Designing a minibinder for a Streptomycetaceae acyl carrier protein

The chemical problem here is a small hydrophobic patch on a strongly acidic protein: a binder has to cover the nonpolar side chains while coping with the carboxylates around them. The target is an acyl carrier protein from Streptomycetaceae, and the binder is a 69-residue design with three helices.

Target sequence: MERVYTHLVTLLGDKFEVAPELIRPDTTLGELDLDSLAVVELYVTLQEEWGVPLDDSAATAELTVDEVARSVAGLLAANGTPGDAAP

Starting binder: SLEEARFERAREFLREARKPRDLLEEILERAAEIRRIARKKGLSMDEIMELLEELMEEYAVKIKAKAAQ

Predicted complex (target, then binder):
Amino acid sequence: MERVYTHLVTLLGDKFEVAPELIRPDTTLGELDLDSLAVVELYVTLQEEWGVPLDDSAATAELTVDEVARSVAGLLAANGTPGDAAP
Amino acid sequence: SLEEARFERAREFLREARKPRDLLEEILERAAEIRRIARKKGLSMDEIMELLEELMEEYAVKIKAKAAQ
Repeated sequence: MERVYTHLVTLLGDKFEVAPELIRPDTTLGELDLDSLAVVELYVTLQEEWGVPLDDSAATAELTVDEVARSVAGLLAANGTPGDAAP
Repeated sequence: SLEEARFERAREFLREARKPRDLLEEILERAAEIRRIARKKGLSMDEIMELLEELMEEYAVKIKAKAAQ
């Protein structure tokens, strides 16, 4: 969980140019000014980097950073992989 | 709704854009540039999405042309 969250924050800062001081667990993707293309791109990137079947049909601007991280971590646990796999 | 349609369009677009990897990286770089410039000019989210939709239309044609080869 913590490794997934940290990776997500780094990804948002590096690839999506989100100012890191804006990111808290309860911050929504919409509050970070991510448009719908950016949100789906984020999901695709997370799918590829973690190797999980993250459901991009559930992607909305109302999801929090914590909820996205929990979705990835939950899929990693379901695959028998702890959330410590680094991309 | 308009938001739902924008997400569906983005999903459809990226599903196809991932096939020709050389175009995907170009598309994402151009989208980031569009966002960067638009935010500096103070454009609204709706205005940014209009520009990104134009980008997606441009590349949808290129993706289709590559798939036909």

All structures and binding effects below are model predictions, so experiments could tell a different story. Each mutant is compared with the template, meaning the best design so far.

The first mutant swaps binder Glu3 to Asp and Arg11 to Asn, both in helix 1, and it underperforms in silico. Arg11 lies against target Val40, Asp56 and Ser57. The shorter Asn hydrogen bonds to Asp56 but leaves the other two, while Asp3 loses a faint contact with target Ala61 and binder Phe7 comes off Val40. New salt bridges form elsewhere, so reduced cover of Val40 may be the cost, though neither swap is tested alone.

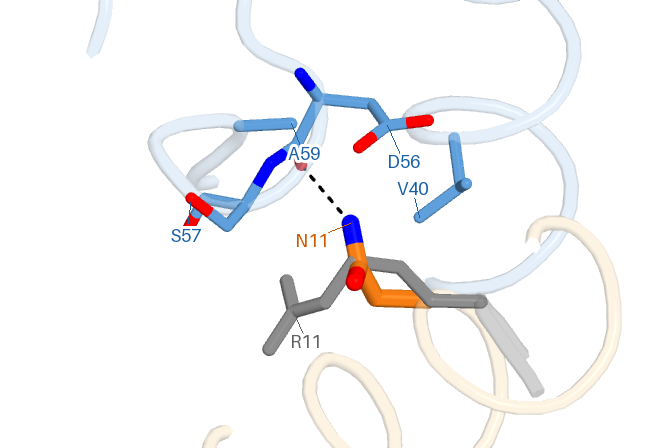
Binder Arg11 to Asn near target Val40, Asp56 and Ser57, with the old side chain gray, the new one orange and target residues blue. In every panel, a dashed line is a polar contact in that particular model; the text follows the consensus of the predictions, so the two can differ.

With Met49 to Glu in binder helix 3, the modelled interface improves. Met only rests against target Asp35. Glu keeps that contact and hydrogen bonds to both the backbone and side chain of target Ser36. Those bonds seem to outweigh having a negative charge close to Asp35. This mutant becomes the template.

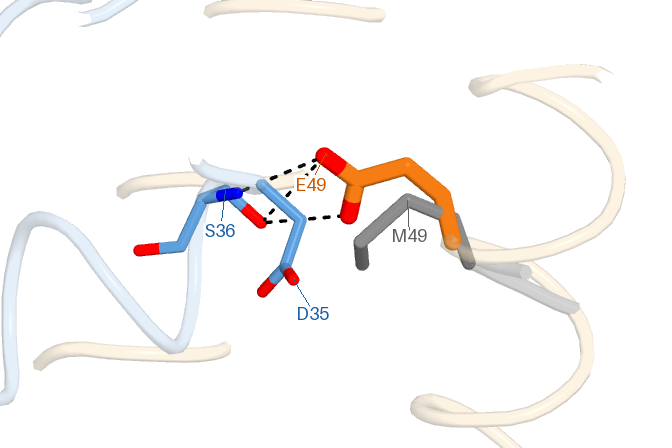
Binder Met49 to Glu beside target Asp35 and Ser36.

Swapping binder Arg11 to Leu gives a poorer predicted binder. Leu touches the same target residues as Arg (Val40, Asp56 and Ser57), so the contacts offer little explanation. Both Leu and Asn remove a positive charge near Asp56, which may matter on such an acidic surface.

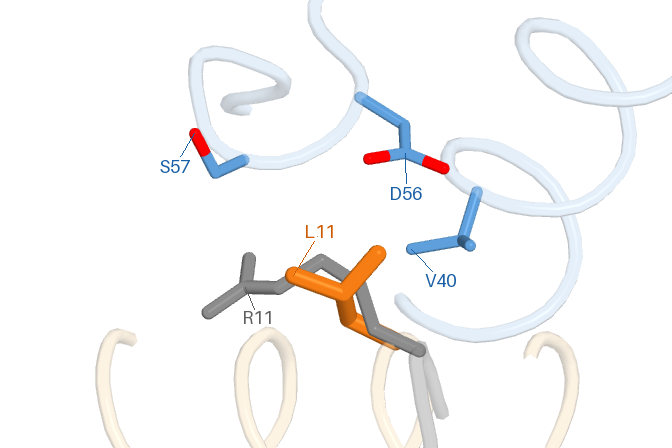
Binder Arg11 to Leu with target Val40, Asp56 and Ser57.

Next come Leu24 to Tyr and Ile27 to Phe in binder helix 2, and the pair outperforms the template in silico. Neither original residue holds a steady contact with the target. Now Phe27 sits against target Leu37, Tyr24 grazes target Val44, and binder Arg35 gains a salt bridge to target Glu41. The larger rings plausibly fill space over the hydrophobic patch. Both swaps are carried forward and share the credit.

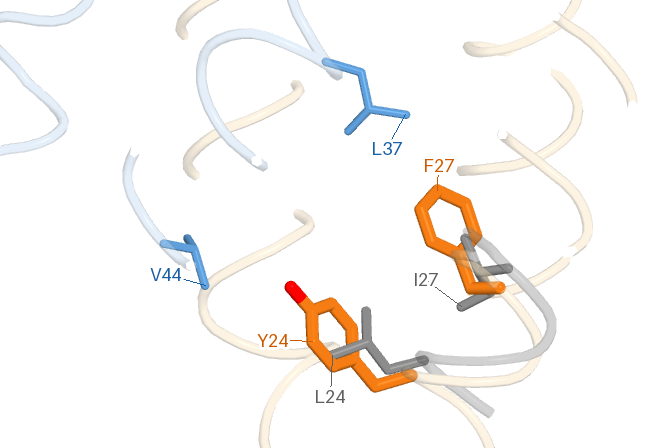
Binder Ile27 to Phe and Leu24 to Tyr with target Leu37 and Val44.

When binder Arg35 (helix 2) and Met45 (helix 3) both go to Tyr, the modelled interface deteriorates sharply. In the template, Arg35 forms salt bridges to target Asp35 and Glu41 and touches Ala38, while Met45 lies over target Asp33 and Asp35. The mutant cannot be placed on the target with any certainty, so its contacts are unknown. Losing a cation between two carboxylates is a reasonable suspect, but Tyr45 could contribute too.

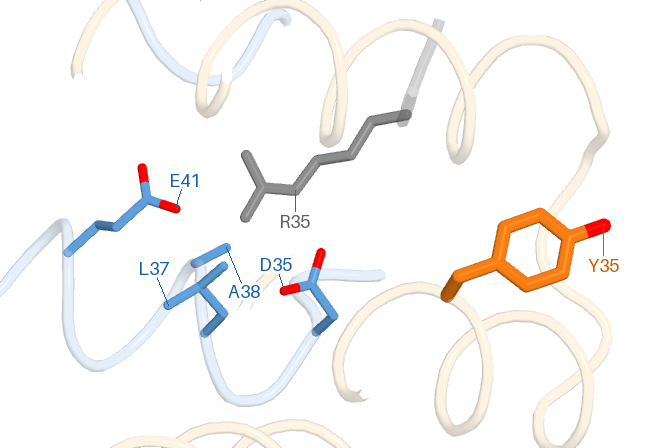
Binder Arg35 to Tyr, laid onto the template's pose, near target Asp35, Leu37, Ala38 and Glu41.

The mutant combining Phe7 to Ile in binder helix 1 with Val61 to Ala in helix 3 underperforms in silico. The Phe ring spans target Ser36 and Val39 and the loop from Ala59 to Ala61. Ile reaches only the target helix, at Ser36, Val39 and Val40, although binder Glu3 picks up hydrogen bonds to the loop. Binder position 61 stays out of the interface, so the missing ring is the likelier cause, but an effect on the binder's own fold remains possible.

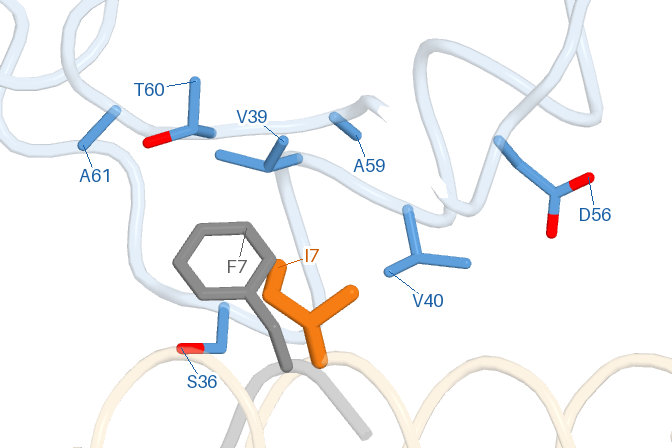
Binder Phe7 to Ile among target Ser36, Val39, Val40, Ala59, Thr60 and Ala61.

Binder Glu3 to Trp plus Arg11 to Tyr makes a far poorer predicted binder. Glu3 hardly meets the target, whereas Trp spreads over its Ser36, Val39, Thr60 and Ala61. Binder Phe7 meanwhile loses Ser36 and Thr60, suggesting that the two rings compete for one surface. Tyr11 keeps target Val40 and hydrogen bonds to Asp56, but gives up Ser57 and the positive charge. Either swap could be responsible.

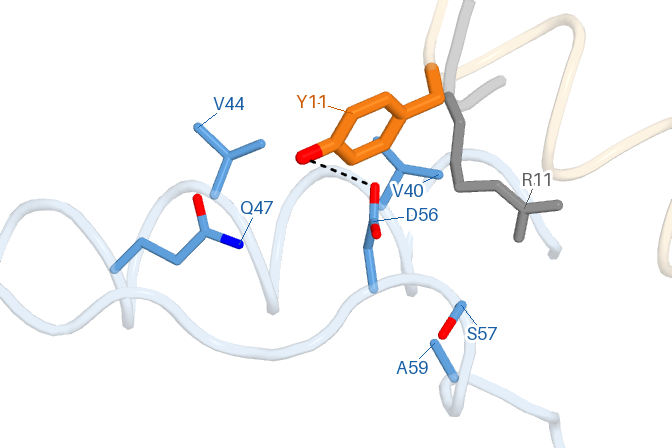
Binder Arg11 to Tyr near target Val40, Asp56 and Ser57.

Reverting binder Tyr24 to Leu and Glu49 to Met makes the modelled interface deteriorate greatly. The light touch on target Val44 disappears, as do the hydrogen bonds to target Ser36. Met49 still meets target Asp35, but binder Leu52 no longer does. Two separate parts of the interface change at once, so this mutant cannot apportion the loss.

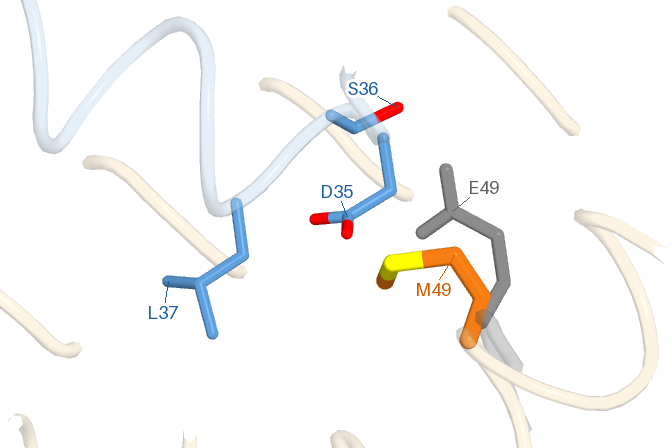
Binder Glu49 to Met with target Asp35, Ser36 and Leu37.

Pairing Glu49 to Met with Ile34 to Val, in binder helix 2, leaves predicted binding about the same, and the template stays. Position 34 has no lasting target contact either way. The bonds to target Ser36 are lost again, while binder Met56 gains contact with target Leu37. Glu49 thus looks dispensable in this setting, which points toward Tyr24 in the previous mutant, unless Val34 is compensating here.

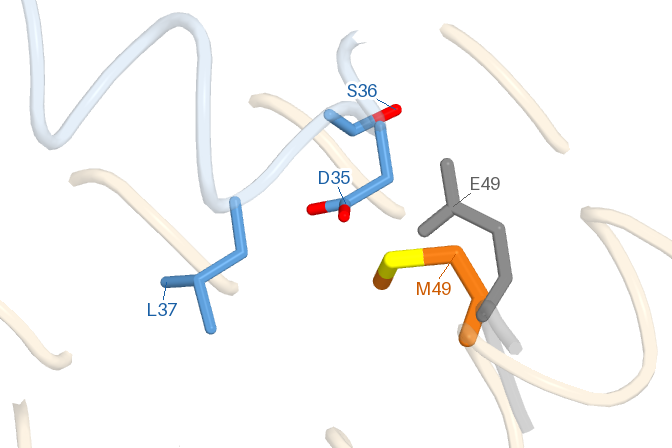
Target Asp35, Ser36 and Leu37 around the binder swap Glu49 to Met.

Two charge reversals in binder helix 1, Glu3 to Lys and Arg6 to Glu, underperform by a wide margin in silico. Position 3 trades a glancing contact with target Ala61 for one with Ser36, and position 6 just brushes Ser36 before and after. Such small shifts do not explain the result. Longer-range electrostatics or altered charge pairing within the helix might.

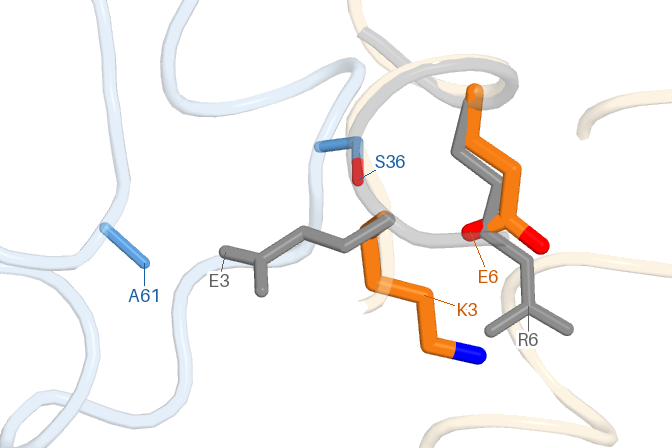
Binder Glu3 to Lys and Arg6 to Glu near target Ser36 and Ala61.

Ala32 to Arg in binder helix 2, together with Ile48 to Arg in helix 3, yields a better predicted binder. Ile48 scarcely reaches target Asp35, but Arg48 forms salt bridges to both Asp33 and Asp35 and hydrogen bonds to the Asp33 backbone. A long, positive side chain with several hydrogen bond donors is a natural match for this acidic loop. Arg32 adds only a marginal contact with target Lys15, so Arg48 has the more visible role, though it is not tested alone. Both swaps join the template.

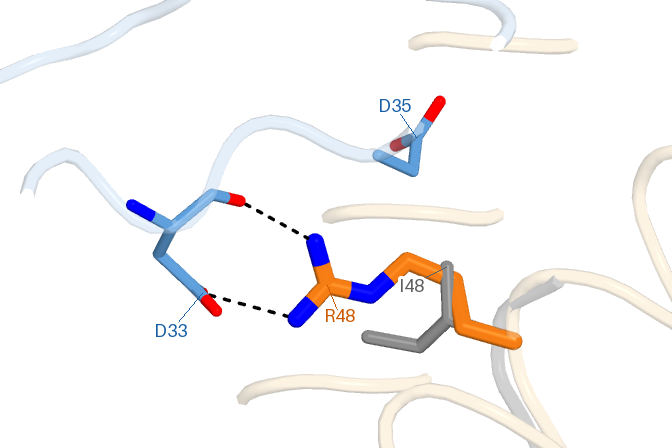
Binder Ile48 to Arg beside target Asp33 and Asp35.

After Arg18 to Glu in binder helix 1 and Met56 to His in helix 3, the modelled interface deteriorates severely. Arg18 lies along target Val44, hydrogen bonds to Gln47 and forms a salt bridge with Glu48. Glu does none of this and is probably repelled by Glu48, which also loses its salt bridge to binder Arg21. His56 drops a slight contact with target Leu37 and may add to the damage.

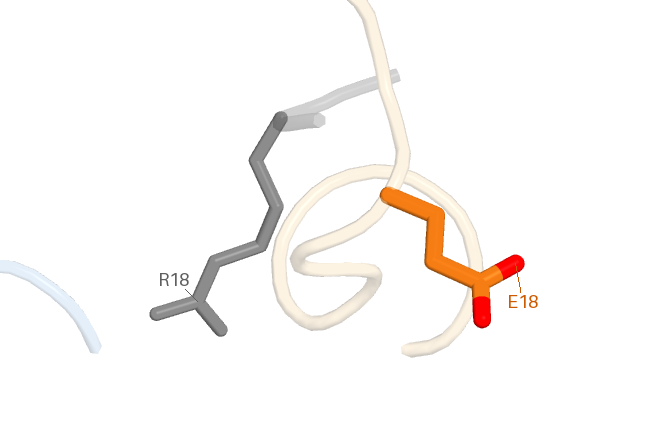
Binder Arg18 to Glu, with the old binder laid onto the new pose.

A mutant with binder Ala10 to Phe, in helix 1, and Tyr24 to Val is a much poorer predicted binder. Ala10 tucks against target Leu37 and Val40, whereas Phe meets Ser36 and Leu37. Target Val44 loses contact with binder positions 14, 18 and 24, and binder Phe7 leaves target Ala59. The bulky ring may wedge helix 1 out of place, but this is also a second large loss involving removal of Tyr24.

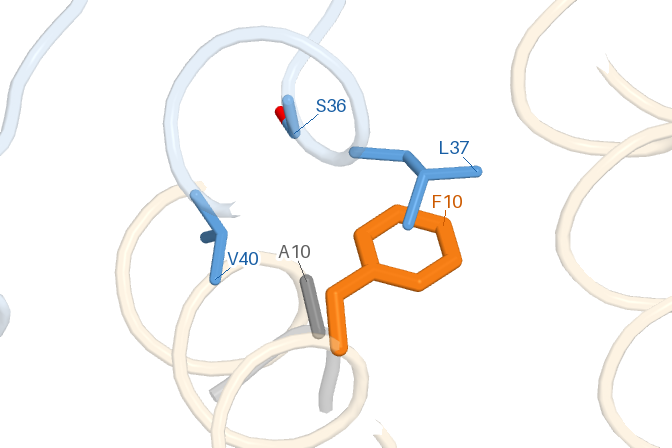
Binder Ala10 to Phe with target Ser36, Leu37 and Val40.

Binder Phe7 to Asn with Arg36 to Tyr, in helix 2, underperforms in silico. Asn7 hydrogen bonds to target Ser36 but abandons the ring's packing against Val39, Val40, Ala59 and Thr60. Tyr36 offers nothing in place of the salt bridge from Arg36 to target Glu17. Both losses plausibly count.

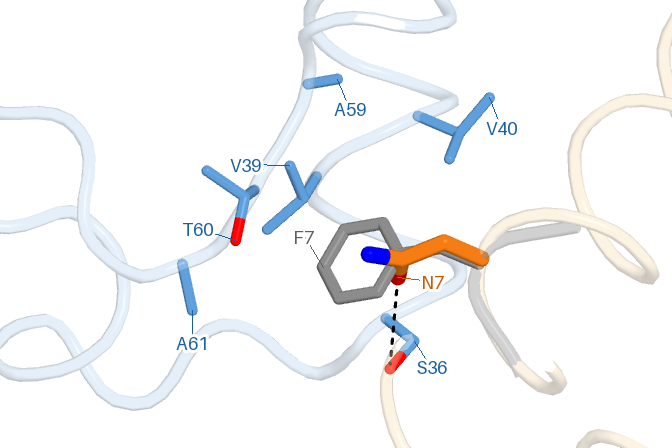
Binder Phe7 to Asn among target Ser36, Val39, Val40, Ala59 and Thr60.

The single binder swap Arg18 to Trp produces a poorer predicted binder. Trp still covers target Val44 and Glu48, but the hydrogen bond to Gln47 and the salt bridge to Glu48 are gone. As with Glu at this position, the likely lesson is that this edge of the target prefers a positive hydrogen bond donor, and bulk does not substitute.

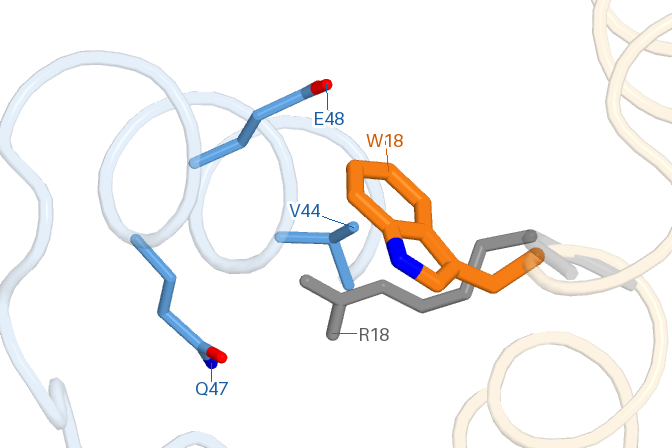
Binder Arg18 to Trp with target Val44, Gln47 and Glu48.

Glu57 to Arg in binder helix 3 performs on a par with the template in silico and is not kept. Neither side chain engages the target, which suggests that extra positive charge does little without a partner in reach.

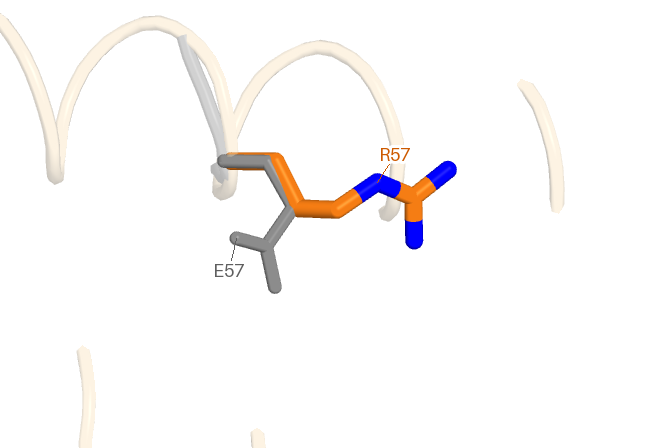
Binder Glu57 to Arg, with no target residue close enough to draw.

The best design overall carries Leu24 to Tyr, Ile27 to Phe, Ala32 to Arg, Ile48 to Arg and Met49 to Glu. It is a far better predicted binder than the start, and its interface is modelled with confidence.

Final binder: SLEEARFERAREFLREARKPRDLYEEFLERAREIRRIARKKGLSMDEREELLEELMEEYAVKIKAKAAQ

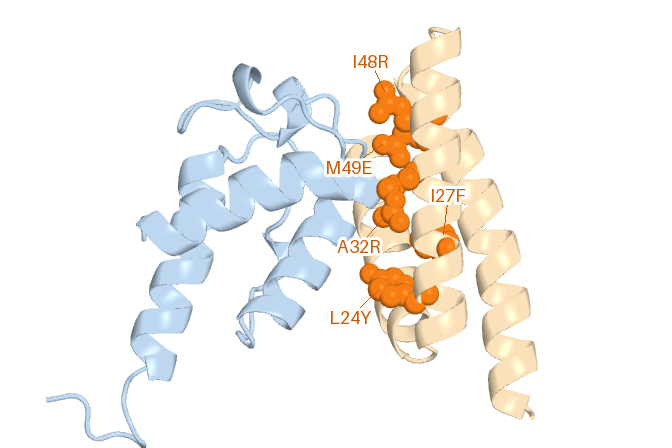
The final complex, with the target pale blue, the binder pale orange and side chains that differ from the start as orange spheres.

The predictions favor a closely fitted nonpolar center over target Leu37, Val39, Val40 and Val44. On the binder, that means Phe7 reaching from the target's helix to its neighboring loop, a small Ala10, Leu14 across the patch, and aromatic rings at 24 and 27. Most of this evidence comes from paired swaps, and Leu14 is never varied.

Around that center, they favor binder arginines that face particular target carboxylates: Arg11 near Asp56, Arg18 and Arg21 at Glu48, Arg35 between Asp35 and Glu41, Arg36 and Arg39 at Glu17, and Arg48 at Asp33 and Asp35. Binder Glu49 can help by accepting hydrogen bonds from target Ser36, though its benefit seems to depend on context. The predictions argue against replacing these arginines with neutral or acidic residues, shrinking the rings at binder positions 7 and 24, crowding positions 3 and 10 with large aromatics, or reversing the charges at 3 and 6 together.